The target is an acyl dehydratase from Alphaproteobacteria.

Target sequence: MSDPIWTYDRFEPGQSFGEVTIPLDTERTDGWAAIYGPPTGPDAPDGMIVAGMMEAYIRAIQPRPKGNVHASQTLAFTGATVPLGAKVTYHVSVRDKALKKGRNWVTFSLRAEAAGQELMTGEILSIWAA

Starting minibinder: MTKEEIYEIAKKELEKYGVKVSKKTLVAKVNTLSRMLKGIEDVEEEMVKDFLGNLVIIGIEKLKDKDKRGKPRKYYFKFPIN

The two are predicted to dock like this:
Amino acid sequence: MSDPIWTYDRFEPGQSFGEVTIPLDTERTDGWAAIYGPPTGPDAPDGMIVAGMMEAYIRAIQPRPKGNVHASQTLAFTGATVPLGAKVTYHVSVRDKALKKGRNWVTFSLRAEAAGQELMTGEILSIWAA
Amino acid sequence: MTKEEIYEIAKKELEKYGVKVSKKTLVAKVNTLSRMLKGIEDVEEEMVKDFLGNLVIIGIEKLKDKDKRGKPRKYYFKFPIN
Repeated sequence: MSDPIWTYDRFEPGQSFGEVTIPLDTERTDGWAAIYGPPTGPDAPDGMIVAGMMEAYIRAIQPRPKGNVHASQTLAFTGATVPLGAKVTYHVSVRDKALKKGRNWVTFSLRAEAAGQELMTGEILSIWAA
Repeated sequence: MTKEEIYEIAKKELEKYGVKVSKKTLVAKVNTLSRMLKGIEDVEEEMVKDFLGNLVIIGIEKLKDKDKRGKPRKYYFKFPIN
């Protein structure tokens, strides 16, 4: 019934998982505000862009084995902004993978853009469970 | 995974980061996590932890204040692993 699980062996460096578009809608803004207070202006906080990155990452790579570990991440913001209510498109790919000390390390690359403008690039380093 | 299970995971994870939260704030975090994970067939504890860790560390300490935007900025975050 479900698709095959994304195991370490299935990842290929450079592999694209396509695009995931995350709207910065009222539901997401309200969820953010309930935790951190309302945004101080019309533009989305950088943290909402990162929350969208995590959502896109999780959705783009499914189904997953149980027990993956999020080891580290990098974020590089261009300084460009996007207003609340806009749509942010995330491009998800595998940068690299390596077997080190008996663990399956995978580095994922993400790029966030809106209206033809790059907002952020990120890398997620994971220990992949299977 | 039920909202109750997510709540217990979130509570435990926030204590790990040393973050004090009101019951109201914790319920809001759980509702946000539940929405973000909606439709994912096999939600697991690690997904909840990853998402919450990002929200707690990134939102509270570094990235909630958008008034500092307009310049390129780089961040590196290392997360607790077992």

All structures here are computer models, and every effect on binding is predicted from them rather than measured.

The first design makes the replacement Phe77→Tyr in the binder's strand, where phenylalanine lies against target Gln73 and Leu75 and shares a backbone hydrogen bond with Gln73. It is predicted to bind much more weakly. No reliable binding arrangement emerges, perhaps because the added hydroxyl is hard to bury beside a leucine. The starting sequence remains the template, the best design so far, on which each new one is built.

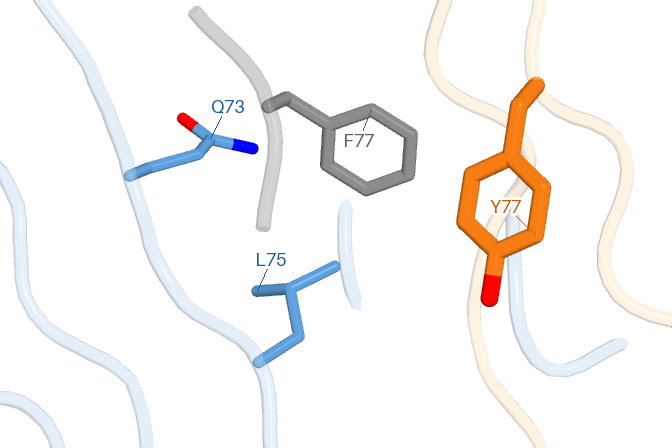
Phe77→Tyr overlaid on the template's pose near target Gln73 and Leu75, with the old side chain gray, the new one orange and target residues blue. Only one of the repeated predictions is pictured each time, with dashes for its possible hydrogen bonds; the text follows the consensus of the predictions, so the two can differ.

Thr32→Arg + Asp50→Tyr changes a residue in the binder's second helix that touches target Ile35, and one in its third helix that touches target His70. Predicted binding is about the same, so the template stays. Arg32 only grazes target Gly31, while Tyr50 contacts target Met54, Ile58 and Ile124 and hydrogen-bonds to Tyr57 and His70. Backbone hydrogen bonds lost elsewhere may cancel these gains.

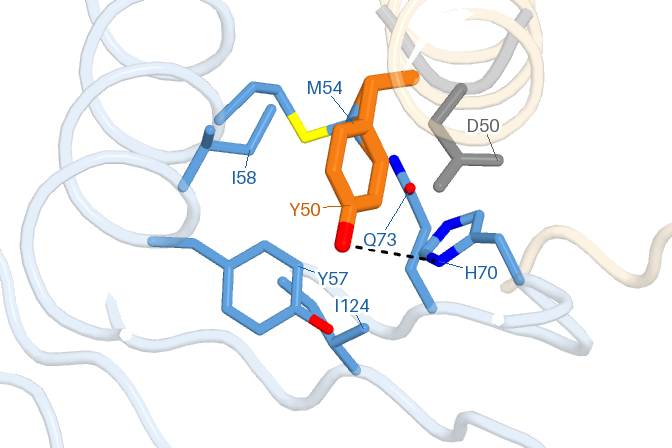
Asp50→Tyr with target Met54, Tyr57, Ile58, His70 and Ile124.

In the strand, Lys74→Thr replaces a lysine resting on target Ala76. This design is predicted to bind more weakly, and its placement on the target is uncertain. Threonine generally suits strands, and the contacts do not explain the loss.

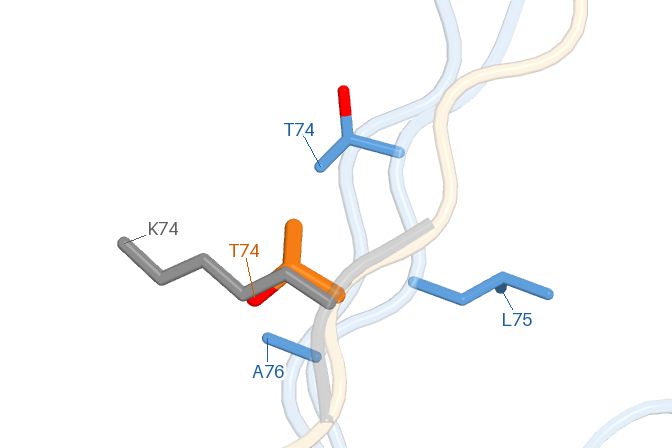
Lys74→Thr with target Thr74, Leu75 and Ala76.

Val56→Tyr + Lys74→Val alters the same lysine along with a third-helix valine that brushes target Tyr36. The pair is predicted to bind more weakly, with no dependable model of the complex. Valine branches near the backbone as threonine does, which may be awkward at position 74, but the bulky tyrosine could also be responsible.

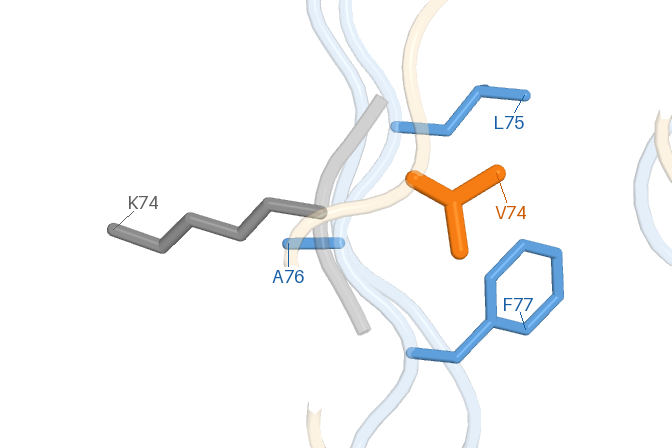
Lys74→Val with target Leu75, Ala76 and Phe77.

Glu44→Thr + Phe51→Leu changes a loop residue touching target Lys66 and a third-helix ring lying against target Met54 and Glu55. The result is predicted to bind much more tightly and becomes the template. Leu51 contacts target Met54 and Ile58, while Thr44 skims the target loop from Arg64 to Lys66. Binder Met36 gains contact with target Ala51 and Glu55, and binder Glu46 hydrogen-bonds to the backbone of target Gly67, although binder Gly70 and Arg73 lose polar contacts. The smaller leucine may let the helices settle better, but neither replacement is tested alone.

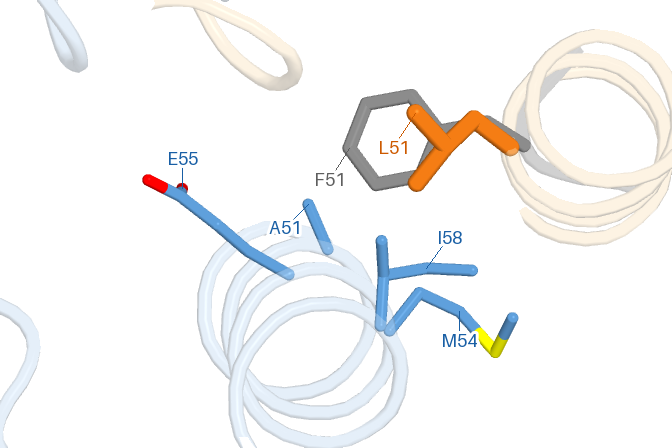
Phe51→Leu with target Ala51, Met54, Glu55 and Ile58.

Met47→Arg replaces a third-helix methionine that sits against target Ile58 and Arg64. The model has this design binding much more weakly and cannot place it reliably. A positive charge is probably unwelcome between a hydrophobic side chain and another arginine.

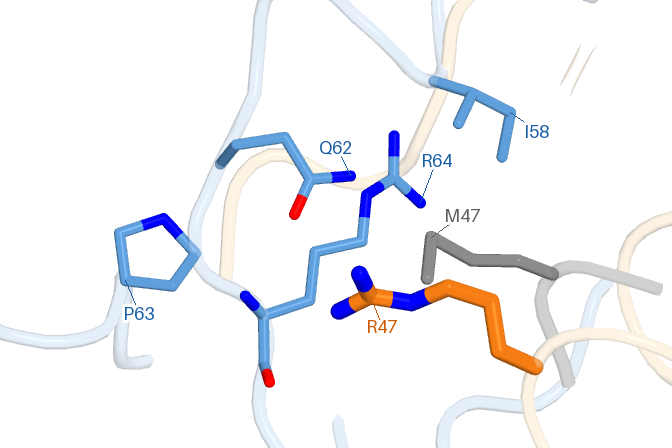
Met47→Arg overlaid on the template's pose, with target Ile58, Gln62 and Arg64.

In the second helix, Met36→Leu changes a residue that contacts target Ala51 and Glu55 and hydrogen-bonds through its backbone to target Arg59. It is predicted to bind much more weakly, and no convincing complex forms. Since leucine is also hydrophobic, methionine's reach and flexibility may be what matter.

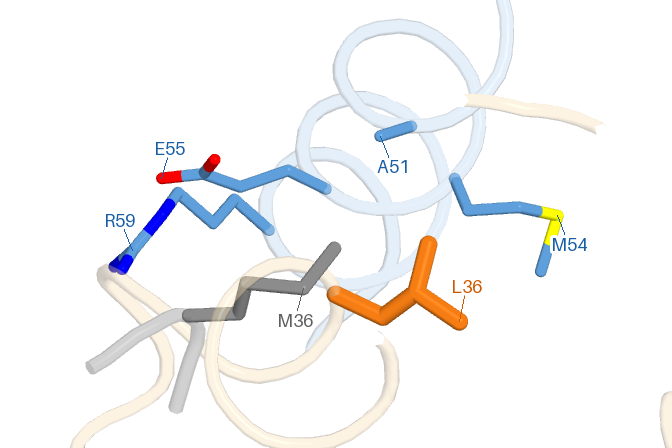
Met36→Leu overlaid on the template's pose, with target Ala51, Met54, Glu55 and Arg59.

Met36→Tyr + Ile81→Asp changes that methionine together with an isoleucine near the binder's end, which lightly touches target Arg103. This combination is expected to bind much more weakly, again without a settled position. A rigid ring may fit position 36 no better than leucine does, though the new charge at 81 could contribute.

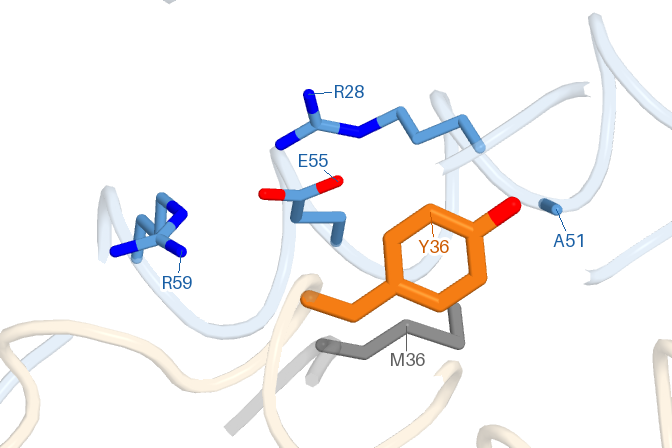
Met36→Tyr with target Arg28, Ala51, Glu55 and Arg59.

Met47→Tyr returns to the methionine beside target Ile58 and Arg64. The design is predicted to bind much more weakly. Tyr47 keeps only the Ile58 contact, and the binder shifts. Its Arg73 regains bonds to the target, but its Glu46 loses target Gly67 and its Leu51 loses target Ile58. The ring seems to unseat this part of the helix.

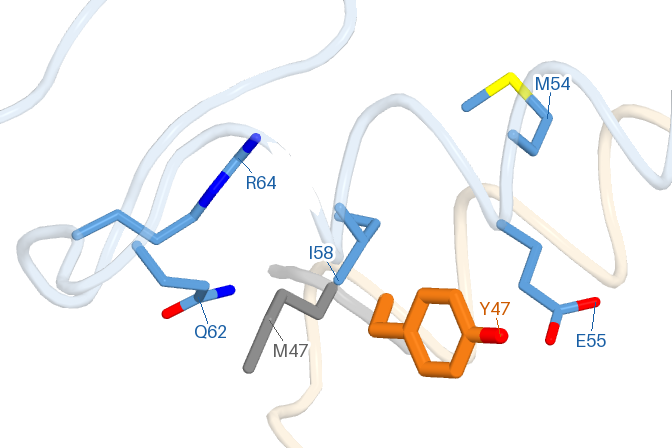
Met47→Tyr with target Met54, Ile58, Gln62 and Arg64.

Met47→Phe offers the same target residues a ring without the hydroxyl. It too is predicted to bind much more weakly, and its contacts cannot be assigned with confidence. Taken together, the replacements here suggest a need for a slim, flexible, uncharged side chain.

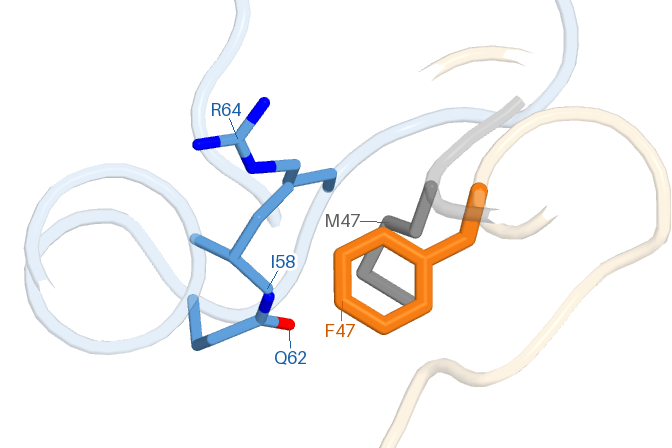
Met47→Phe overlaid on the template's pose, with target Ile58, Gln62 and Arg64.

Ala28→Phe enlarges a second-helix residue that touches target Ala34. The prediction is that it binds much more weakly. No clear bound position is found, plausibly because the two helices approach too closely to admit a ring.

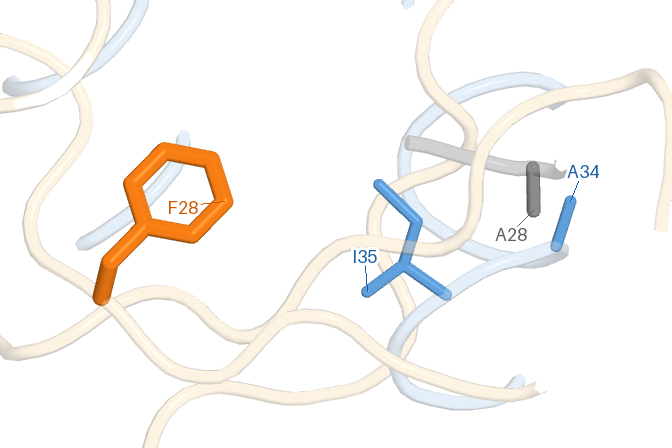
Ala28→Phe overlaid on the template's pose, with target Ala34 and Ile35.

Thr44→Ile changes the loop residue that skims target Arg64, Pro65 and Lys66. This design is computed to bind much more weakly and has no trustworthy placement. Such light contacts do not explain the loss, though the loop may need a polar residue, as both glutamate and threonine are.

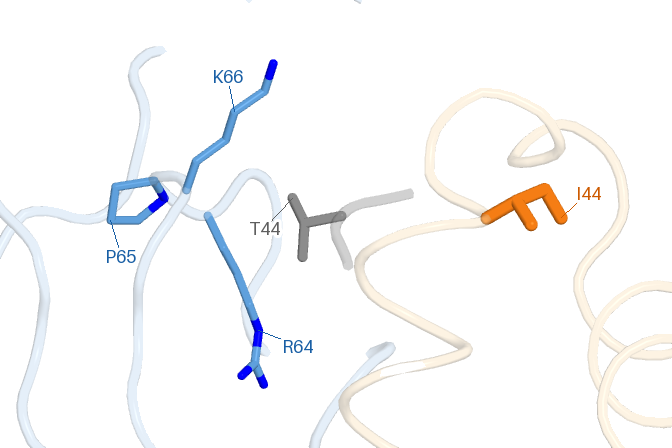
Thr44→Ile overlaid on the template's pose, with target Arg64, Pro65 and Lys66.

Lys38→Tyr alters a loop residue whose backbone hydrogen-bonds to target Arg59. It is predicted to bind much more weakly. Tyr38 makes no lasting contact, and the binder shifts, gaining some backbone hydrogen bonds but losing the bonds from its Glu46 to target Gly67 and its Asp65 to target Thr40. The side chain may matter indirectly, by shaping the loop.

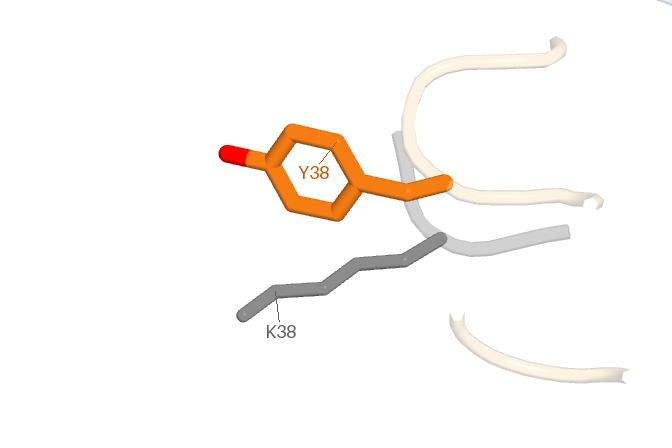
Lys38→Tyr, with no target residue near enough to draw.

Lys62→Leu replaces a third-helix lysine that has no consistent contact with the target. The design is predicted to bind much more tightly and is carried forward as the template. Leu62 lies against target Val50 and Phe77, and the binder shifts, with its Leu63 taking over from its Lys64 against target Trp32 and Tyr36. Leucine probably covers a hydrophobic patch that the charged lysine could not use.

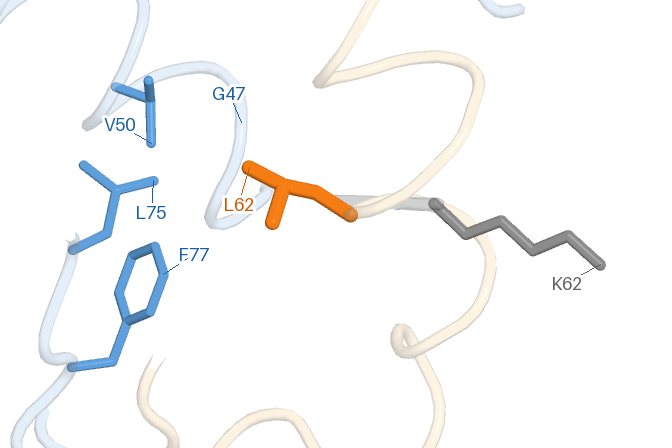
Lys62→Leu with target Gly47, Val50, Leu75 and Phe77.

Arg73→Trp changes a strand residue that, in this template, forms a salt bridge with target Asp46 and meets target Phe77 through both packing and a backbone hydrogen bond. Predicted binding is essentially unchanged, and arginine stays. Trp73 keeps both interactions with Phe77 and hydrogen-bonds to Asp46, which may make up for the salt bridge.

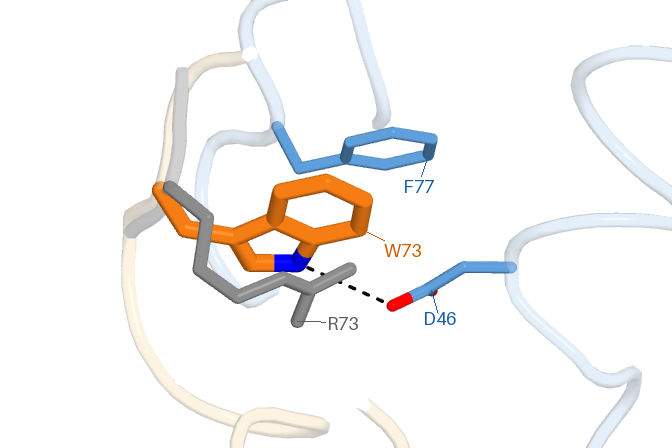
Arg73→Trp with target Asp46 and Phe77.

Gly53→Ile adds a side chain at a third-helix position with no regular target partner. This design is predicted to bind more tightly and becomes the template. Ile53 rests on target His70. Binder Leu51 and Asn54 gain contact with target Glu55 and Val50 respectively, and the backbone of binder Val56 hydrogen-bonds to target Tyr36, while some packing is lost elsewhere. Replacing glycine may steady the helix as well as fill space.

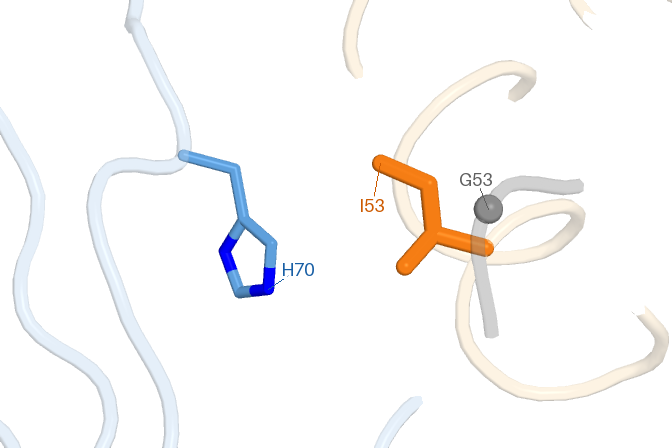
Gly53→Ile with target His70.

Leu63→Ala + Lys74→Asn changes residues touching target Tyr36 and Ala76 respectively. The pair is predicted to bind about as tightly as the template and is not kept. Ala63 loses its contact, Asn74 still touches target Ala76, and the backbone of binder Ile60 gains a hydrogen bond to target Tyr36, possibly in compensation. Asparagine does not branch next to the backbone, which may be why it appears better tolerated than threonine or valine.

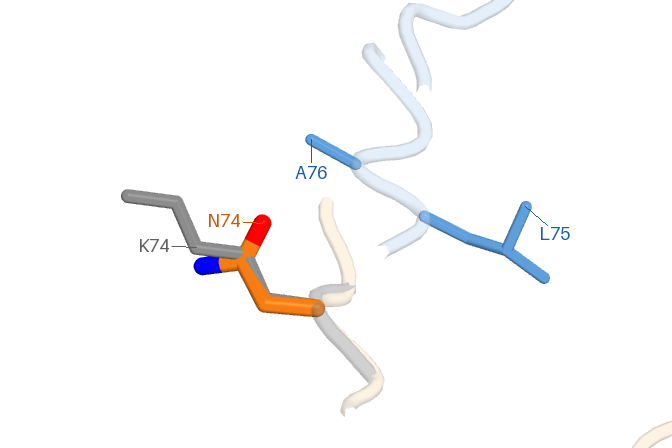
Lys74→Asn with target Leu75 and Ala76.

Tyr76→Lys replaces a strand residue lying across target Ser72 and Thr74. Predicted binding hardly moves, and the template stays. Lys76 touches only Thr74, suggesting that the ring and its contact with Ser72 add little.

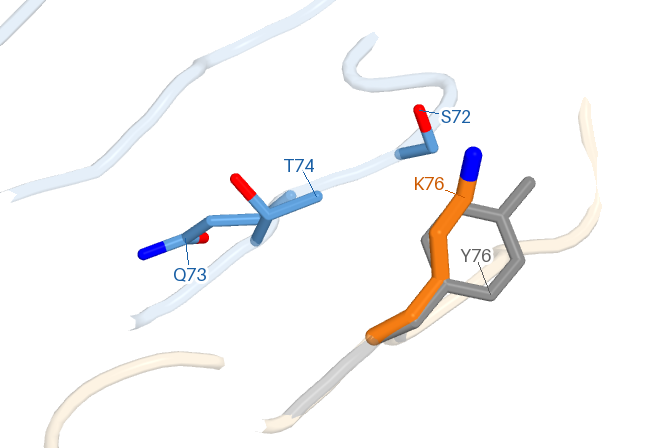
Tyr76→Lys with target Ser72, Gln73 and Thr74.

The best design overall carries Glu44→Thr + Phe51→Leu + Gly53→Ile + Lys62→Leu and is predicted to bind much more tightly than the start, with a confidently modelled interface.

Final sequence: MTKEEIYEIAKKELEKYGVKVSKKTLVAKVNTLSRMLKGIEDVTEEMVKDLLINLVIIGIELLKDKDKRGKPRKYYFKFPIN

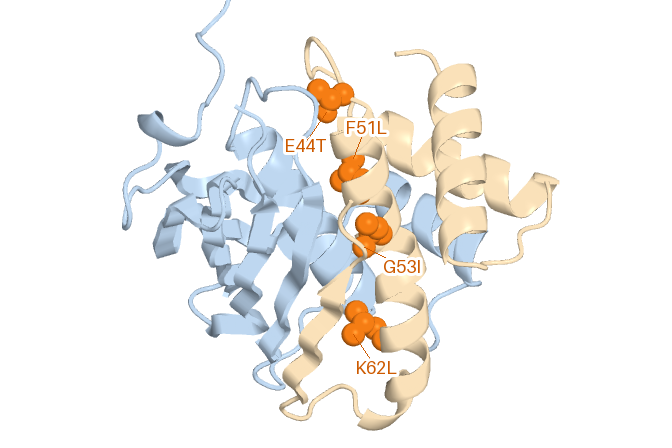
The final complex, with the target pale blue, the binder pale orange and side chains that differ from the start as orange spheres.

Against this target, the predictions favor helices bearing hydrophobic side chains of well-matched shape. Binder positions 36 and 47 favor flexible methionines, the first against target Ala51 and Glu55, the second against target Ile58 and Arg64. Leucine at 62 covers target Val50 and Phe77, and isoleucine at 53 meets target His70. Leucine at 51, against target Met54 and Ile58, is favored together with threonine at 44. The binder's strand supplies backbone pairing through Arg73, Tyr75, Phe77 and Phe79, and it tolerates tryptophan at 73 or lysine at 76.

In the binder, the predictions argue against rings at 28, 38 and 47, arginine at 47, leucine at 36, isoleucine at 44, a hydroxyl on Phe77 and probably branching next to the backbone at 74. They favor adding aliphatic side chains where the third helix passes unused target surface, while preserving the small or flexible residues where the fit is already close.